Nanobody mutants against a Streptomyces immunity protein

A proline sits in a loop of the target, with a pair of glutamates before it and a pair of leucines after it. This loop and the nearby helices form the site addressed here, on a contact-dependent growth inhibition system immunity protein from Streptomyces. The binder is a 121-residue nanobody. All structures and binding outcomes are computer predictions, not measurements.

Target sequence: MRVPLGELSAADLRTLLSRQVALPYVLPFAVRLLIEEPLLDACFYEGDLLLAAVNAPASAWALLPEPGARLRAVITTLPEAMVAGLTRGAAEDLARFVARPEMLR

Starting nanobody: QVQLVESGGGLVQAGGSLRLSCAASGFESKKPPQRWYRQAPGKEREWVAAIFAIGGTGYYADSVKGRFTISRDNAKNTVYLQMNSLKPEDTAVYYCNVMTLDEGGGFEEYWGQGTQVTVSA

Computed backbone of the complex, before any changes:
Amino acid sequence: MRVPLGELSAADLRTLLSRQVALPYVLPFAVRLLIEEPLLDACFYEGDLLLAAVNAPASAWALLPEPGARLRAVITTLPEAMVAGLTRGAAEDLARFVARPEMLR
Amino acid sequence: QVQLVESGGGLVQAGGSLRLSCAASGFESKKPPQRWYRQAPGKEREWVAAIFAIGGTGYYADSVKGRFTISRDNAKNTVYLQMNSLKPEDTAVYYCNVMTLDEGGGFEEYWGQGTQVTVSA
């Protein structure tokens, strides 16, 4: 990957996440955006970047305990009614991510 | 010290409008996510609306979509909730809420004292 990470858009991050490219480098930048706007519509719908991040392989997140803890905290702070307004299956994906023992501190 | 002060509540007839304000002070340099909650007597507090720092996009509970609008005036460090087409069911104390996150995954939650909104039939 030759693109400077500081120049990546939210849409670029969503794309890299879906293609599982350079995840240990991409995920921390995605987390920085998601802390500021968790339900950011990067490409397709509200929460698409968030869902792409939480669905990244556990092996990638295992390398990133601090970014993982930060994202878990953000998800935990979202009102239940706000999460219910997302795409079908989103609440389950978020709950699974928060519950991962390897990601917990 | 961090403070959140709500204002703009009052008594209004059904179909009327009010604009609530939440003035924030004491936050260091950031424009943290801000939320509105409400609590009617004998009921649990419920989320109403949220606005985040980057996008400026408002998010709303289903019960208020299309009637309420959240907005932010960064120059005044103030967040507003414009409430239109008010119904008696909107009667509640409305609370401003801010949540800040640290780098270690901890968070701090701040609440205002609340402002009463009463909607008469």

Numbering runs sequentially along each chain, without an antibody scheme, and all mutations are in the binder. Initially, binder CDR2 residues Phe52, Ile54, Gly55 and Tyr59 gather around the target's Pro38 loop. Binder Trp47, in the framework, covers target Pro79, Ala81 and Met82. Binder Arg35 in CDR1, with Met99 and Phe107 in CDR3, meets target Thr77.

1. Given R35Y, F52D and F107L, predicted binding drops sharply. No reliable complex emerges. Binder Arg35 gives up the side chain that bonds to the target's Thr77 backbone, while aspartate replaces a ring lying against target Glu37, Pro38 and Met82. Charge repulsion may contribute, but the mutations cannot be separated.

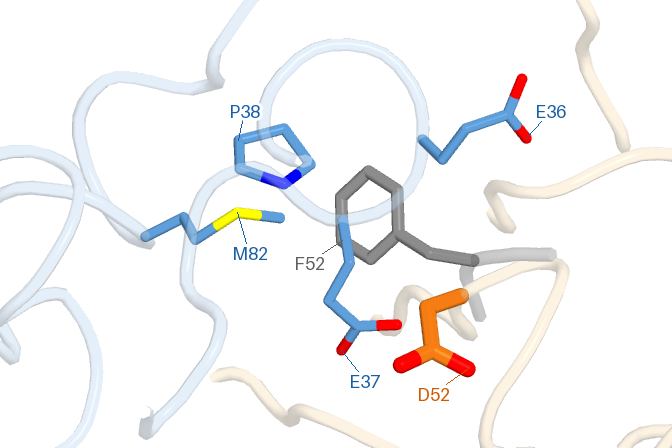
F52D overlaid on the earlier pose, with the old side chain gray, the new one orange, and target Glu37, Pro38 and Met82 blue. Each close-up shows one of several predicted models, with close polar atoms joined by dashes; only those that persist from model to model count as bonds in the text.

2. According to the prediction, F52Q with M99L makes the binder far worse at holding the target. Its placement becomes uncertain. A polar amide replaces the ring beside target Pro38, and a shorter, branched side chain replaces the methionine against target Thr77. Either could be responsible.

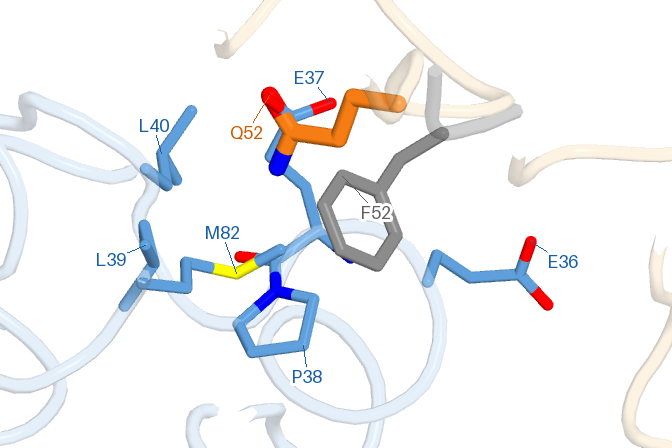
F52Q overlaid on the earlier pose, near target Glu37, Pro38 and Met82.

3. As a result of F52Y and Y59K, much predicted affinity is lost. The mutant finds no convincing position. Binder Tyr59 normally hydrogen-bonds to target Glu37 and rests against Leu39 and Glu46. Lysine suits those acids in charge but may be a poor substitute for the ring.

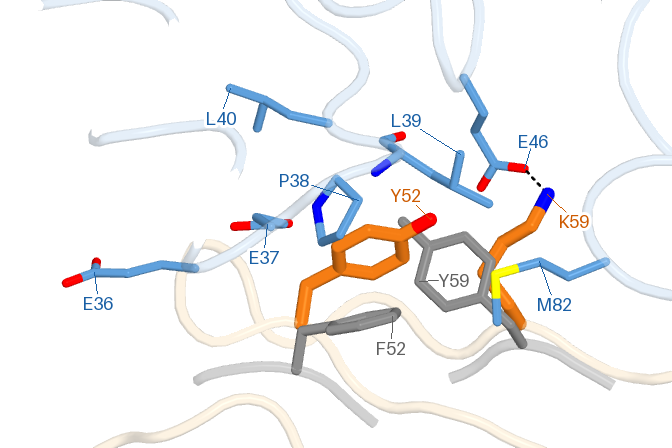
F52Y and Y59K with target Glu37, Pro38, Leu39 and Glu46.

4. Following F52W alone, the modelled complex is far less stable. No trustworthy arrangement remains. Tryptophan is still aromatic, so its greater bulk probably fits poorly against target Pro38 and Met82.

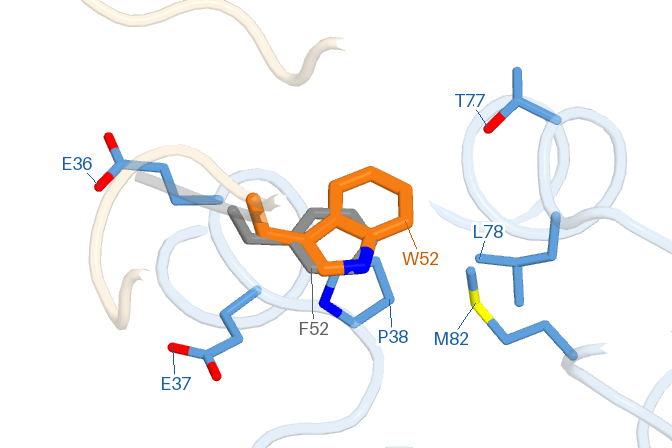
F52W beside target Pro38, Leu78 and Met82.

5. Given F52Y, G55T and L101V, computed binding stays about level. Binder Tyr52 keeps the phenylalanine's contacts and reaches target Glu36, Thr55 adds a side-chain hydrogen bond to target Glu37, and Val101 meets target Arg70 and Ala73. Binder Arg35 leaves target Pro79. Tyrosine is thus tolerable in this company, which casts suspicion on Y59K in mutant 3. The starting design is retained.

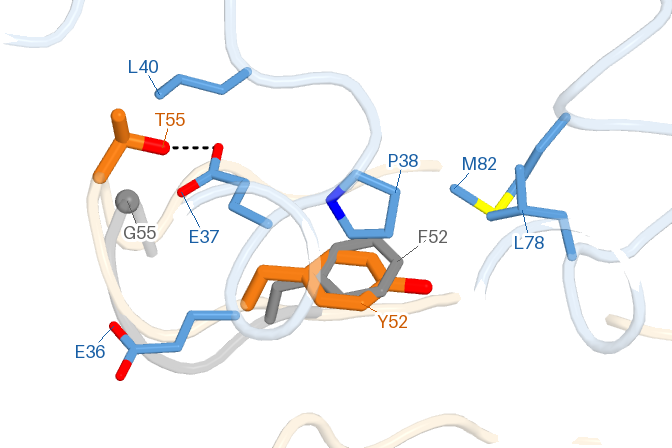
F52Y and G55T with target Glu36, Glu37, Pro38 and Met82.

6. G105F is predicted to leave the binder about as good at holding the target. Where glycine only grazes the helix, phenylalanine lies against target Glu66, Ala69 and Arg70. This largely charged surface may offer a ring little reward, and the mutation is set aside.

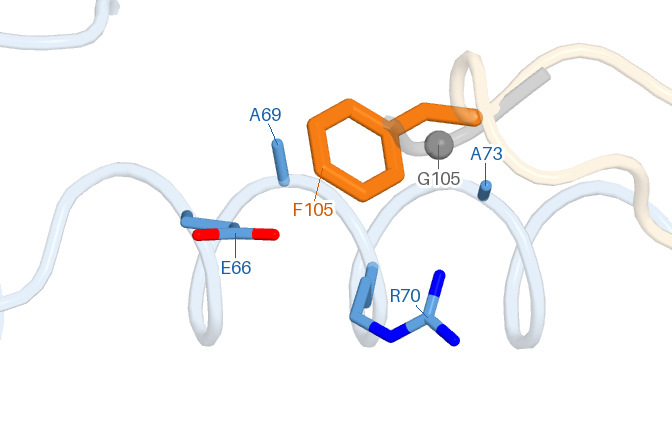
G105F with target Glu66, Ala69, Arg70 and Ala73.

7. As a result of I54R, T57H and D102W, predicted affinity is gained. Binder Arg54 keeps isoleucine's contact with target Glu36, adds a backbone-to-backbone hydrogen bond there and reaches Glu37. Binder His57 hydrogen-bonds to target Glu46, which threonine hardly reaches, while Trp102 only brushes target Arg70. Binder Phe52 and Gly55 lose their hold on target Glu37. The CDR2 mutations look the likelier contributors, though none is isolated. This becomes the best design so far.

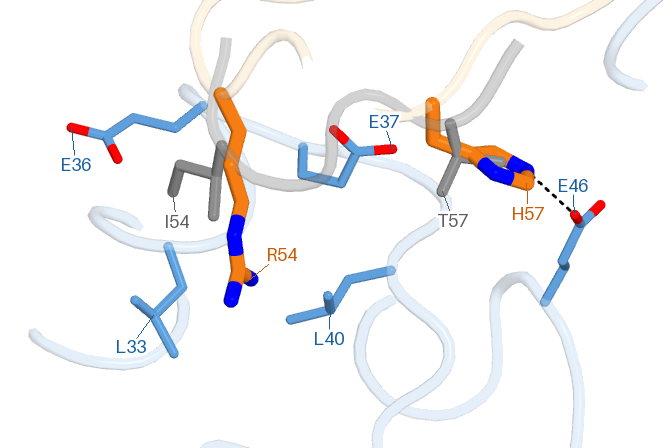
I54R and T57H with target Glu36, Glu37 and Glu46.

8. Following F52M and L101V, the predicted complex is much less stable. The binder cannot be placed with confidence. It gives up a rigid ring against target Pro38, Leu78 and Met82, and shortens the side chain against target Ala73 and Val74, so both nonpolar patches may suffer.

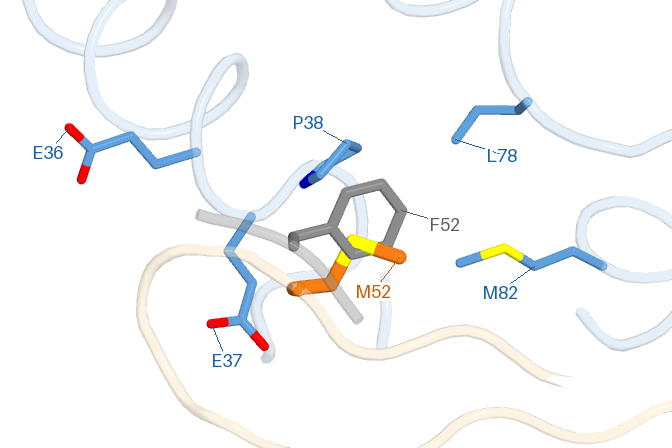
F52M beside target Pro38, Leu78 and Met82.

9. Given L101F, expected binding stays roughly level. The ring keeps leucine's contacts with target Ala73 and Val74 and extends to Thr77. Binder Gly104 gains a backbone hydrogen bond to target Glu66, but binder Phe107 leaves target Thr76. These shifts may cancel, and the mutation is not kept.

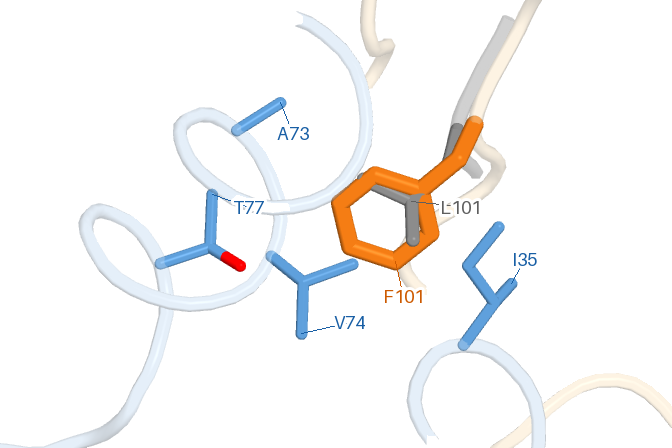
L101F with target Ala73, Val74 and Thr77.

10. According to the prediction, H57K makes the binder better at holding the target. The hydrogen bond to target Glu46 becomes a salt bridge, and binder Phe107 gains contact with target Ala73. Lysine is reliably positive whereas histidine is mostly neutral, which plausibly explains the gain. This is now the best design so far.

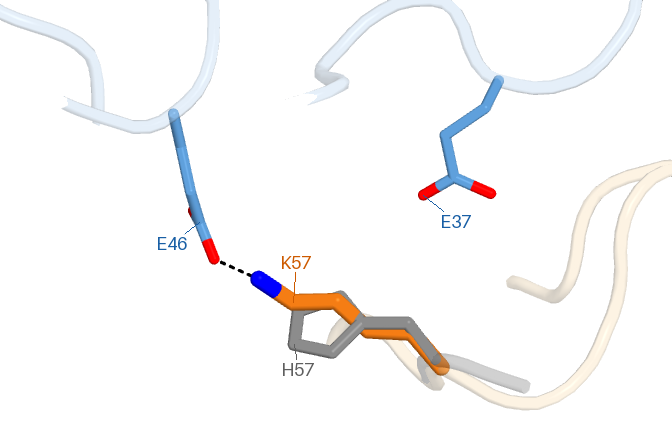
H57K with target Glu37 and Glu46.

11. As a result of L101V, computed affinity is lost. Valine touches target Ala73 and Val74 just as leucine does, so the contacts do not explain the decline. The shorter side chain may fill the space less snugly.

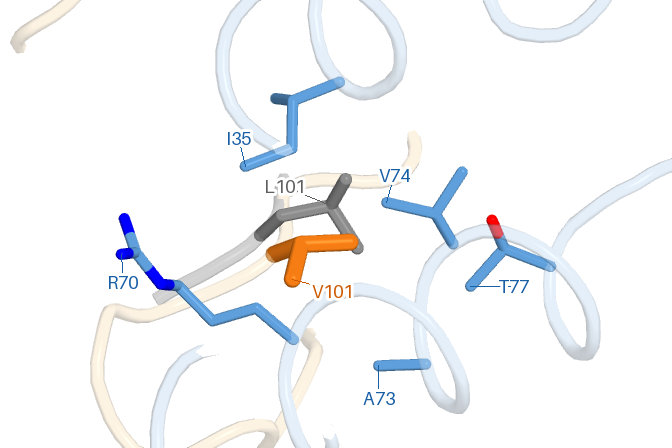
L101V with target Ala73, Val74 and Thr77.

12. Following the reversion R54I, the modelled complex is far less stable. Isoleucine only skims target Glu36, losing the backbone hydrogen bond and the contact with Glu37, and binder Phe107 leaves target Ala73. Arginine's length and positive charge may help seat CDR2 against this acidic stretch, although it shows no salt bridge.

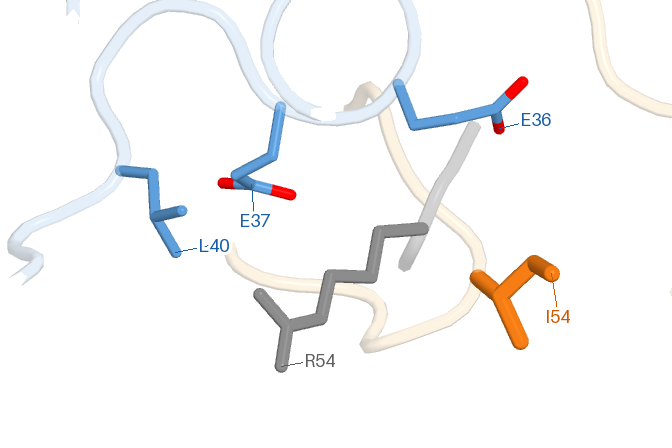
R54I with target Glu36, Glu37 and Leu40.

13. Given F52Q alone, predicted binding drops steeply. No dependable structure results. Glutamine is polar and flexible, and presumably cannot replace a flat ring against target Pro38, Leu78 and Met82. This mutation could therefore account for mutant 2 by itself.

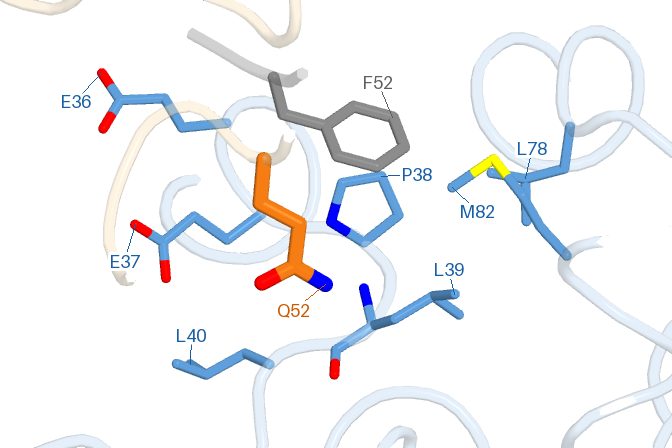
F52Q beside target Pro38, Leu78 and Met82.

14. F52K with A53Y is predicted to make the binder far worse at holding the target. The bound arrangement is unresolved. Lysine brings charge to the nonpolar patch around target Pro38. Tyrosine may also crowd the spot where the small binder Ala53 forms a backbone-to-backbone hydrogen bond with target Glu36.

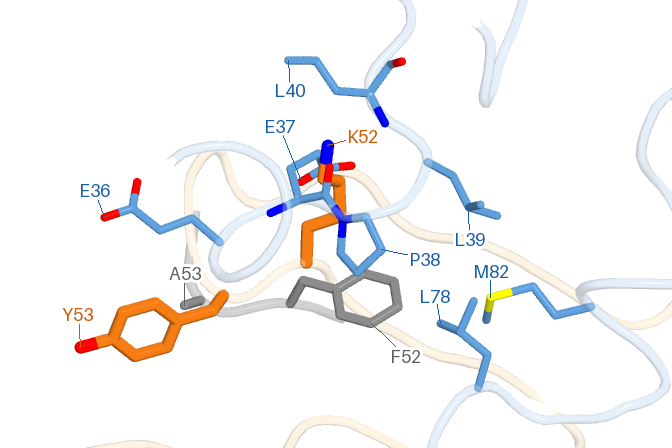
F52K and A53Y overlaid on the earlier pose, near target Glu36, Pro38 and Met82.

15. As a result of F52W, K57P and E103D, a great deal of predicted affinity is lost. No credible complex forms. Proline cannot make the salt bridge to target Glu46, and tryptophan repeats the mutation of mutant 4. Aspartate preserves the negative charge that binder Glu103 holds near target Glu66. The share of each is unknown.

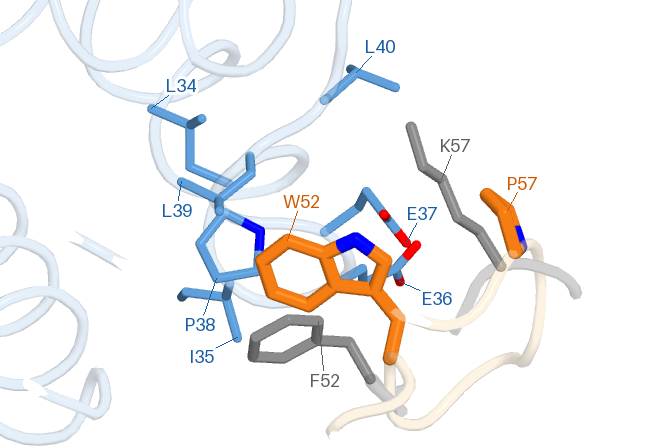
F52W and K57P overlaid on the earlier pose, near target Glu36, Glu37 and Pro38.

16. Following M99F and L101F, the modelled complex is more stable. Binder Phe99 takes over methionine's contact with target Thr77, and Phe101 reaches that threonine while keeping target Ala73 and Val74. Binder Arg35 gains a further hydrogen bond to target Thr77 and leaves Pro79. Since L101F alone is neutral in an earlier background, the gain may come from M99F or from the rings working together. Both enter the best design so far.

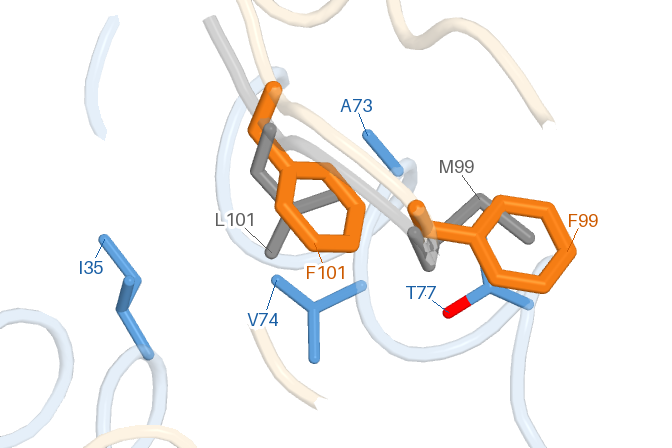
M99F and L101F with target Ala73, Val74 and Thr77.

17. Given F52W in this background, computed binding drops. Tryptophan keeps target Pro38, Leu78 and Met82 and adds Glu36 and Glu37. However, binder Ala53 no longer nestles against target Glu36, nor binder Arg54 against target Glu37. The larger ring seems to gain its contacts at its neighbours' expense.

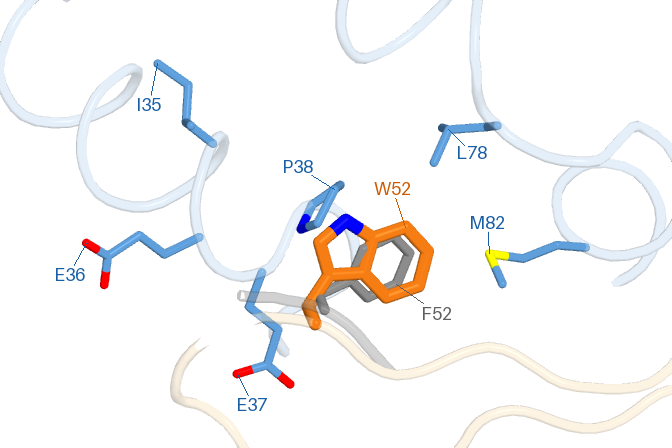
F52W with target Glu36, Glu37, Pro38 and Met82.

18. According to the prediction, Y59I, F101I and G105S make the binder much worse at holding the target. Its position is left in doubt. Isoleucine lacks the hydroxyl that binder Tyr59 offers target Glu37, and the ring it spreads over Leu39, Glu46 and Met82. Losing binder Phe101 may also matter, as may replacing the flexible Gly105 beside the target helix.

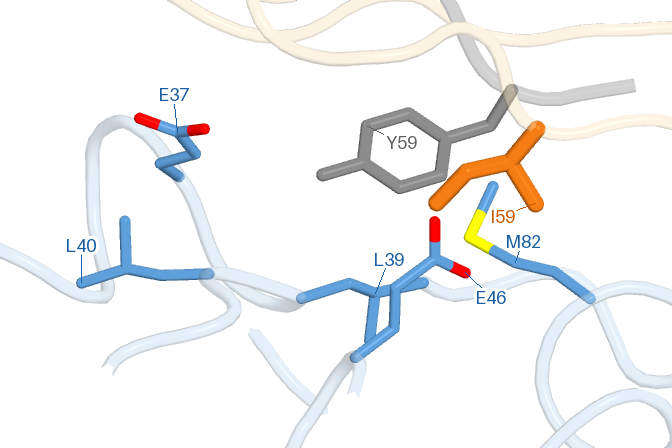
Y59I with target Glu37, Leu39, Glu46 and Met82.

19. As a result of A53I and Y59S, predicted affinity falls heavily. Again no reliable complex appears. A branched side chain may disturb the backbone pairing with target Glu36, and serine is probably too short to replace tyrosine's contacts. Neither mutation is tested alone.

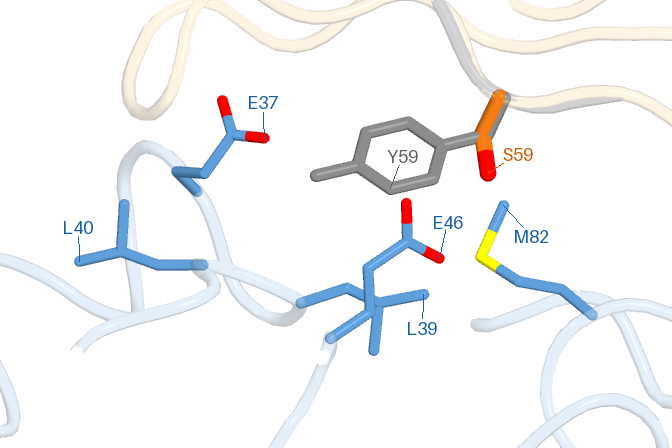
Y59S overlaid on the earlier pose, near target Glu37, Leu39, Glu46 and Met82.

The best design overall is mutant 16, which carries I54R, T57K, M99F, L101F and D102W relative to the start. It is predicted to bind far better than the starting nanobody, and its interface is modelled with confidence.

Final nanobody: QVQLVESGGGLVQAGGSLRLSCAASGFESKKPPQRWYRQAPGKEREWVAAIFARGGKGYYADSVKGRFTISRDNAKNTVYLQMNSLKPEDTAVYYCNVFTFWEGGGFEEYWGQGTQVTVSA

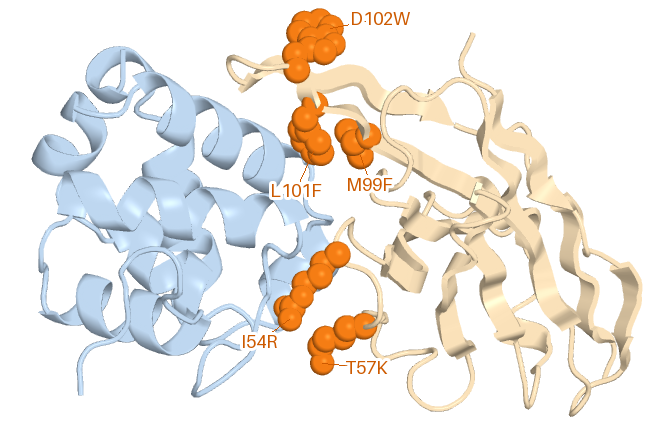
The whole final complex, with the target pale blue, the binder pale orange and side chains that differ from the start as orange spheres.

The predictions favor a binder with phenylalanine at position 52, set against target Pro38, Leu78 and Met82. Tyrosine is tolerated there in one combination, but tryptophan and glutamine each weaken predicted binding alone, and the mutants carrying a charge or methionine there also fare badly. Beside this nonpolar patch, the target's acids favor long, positive side chains: binder Arg54 along target Glu36 and Glu37, and binder Lys57 paired with target Glu46. The binder's small Ala53 and aromatic, hydrogen-bonding Tyr59 appear worth keeping, although they are only ever changed alongside other residues.

On the target helix bearing Ala73, Val74 and Thr77, the predictions favor phenylalanines at binder positions 99 and 101 together, with Phe107 alongside and Arg35 hydrogen-bonding to the threonine. Binder Trp47 covers target Pro79, Ala81 and Met82 but is untested, and binder Trp102 has no demonstrated role. The changes to avoid are adding much bulk or polarity at binder position 52, giving up the positive residues in CDR2, and shrinking position 101 to valine. Extra contact alone, as with a ring at binder position 105, does not ensure better predicted binding.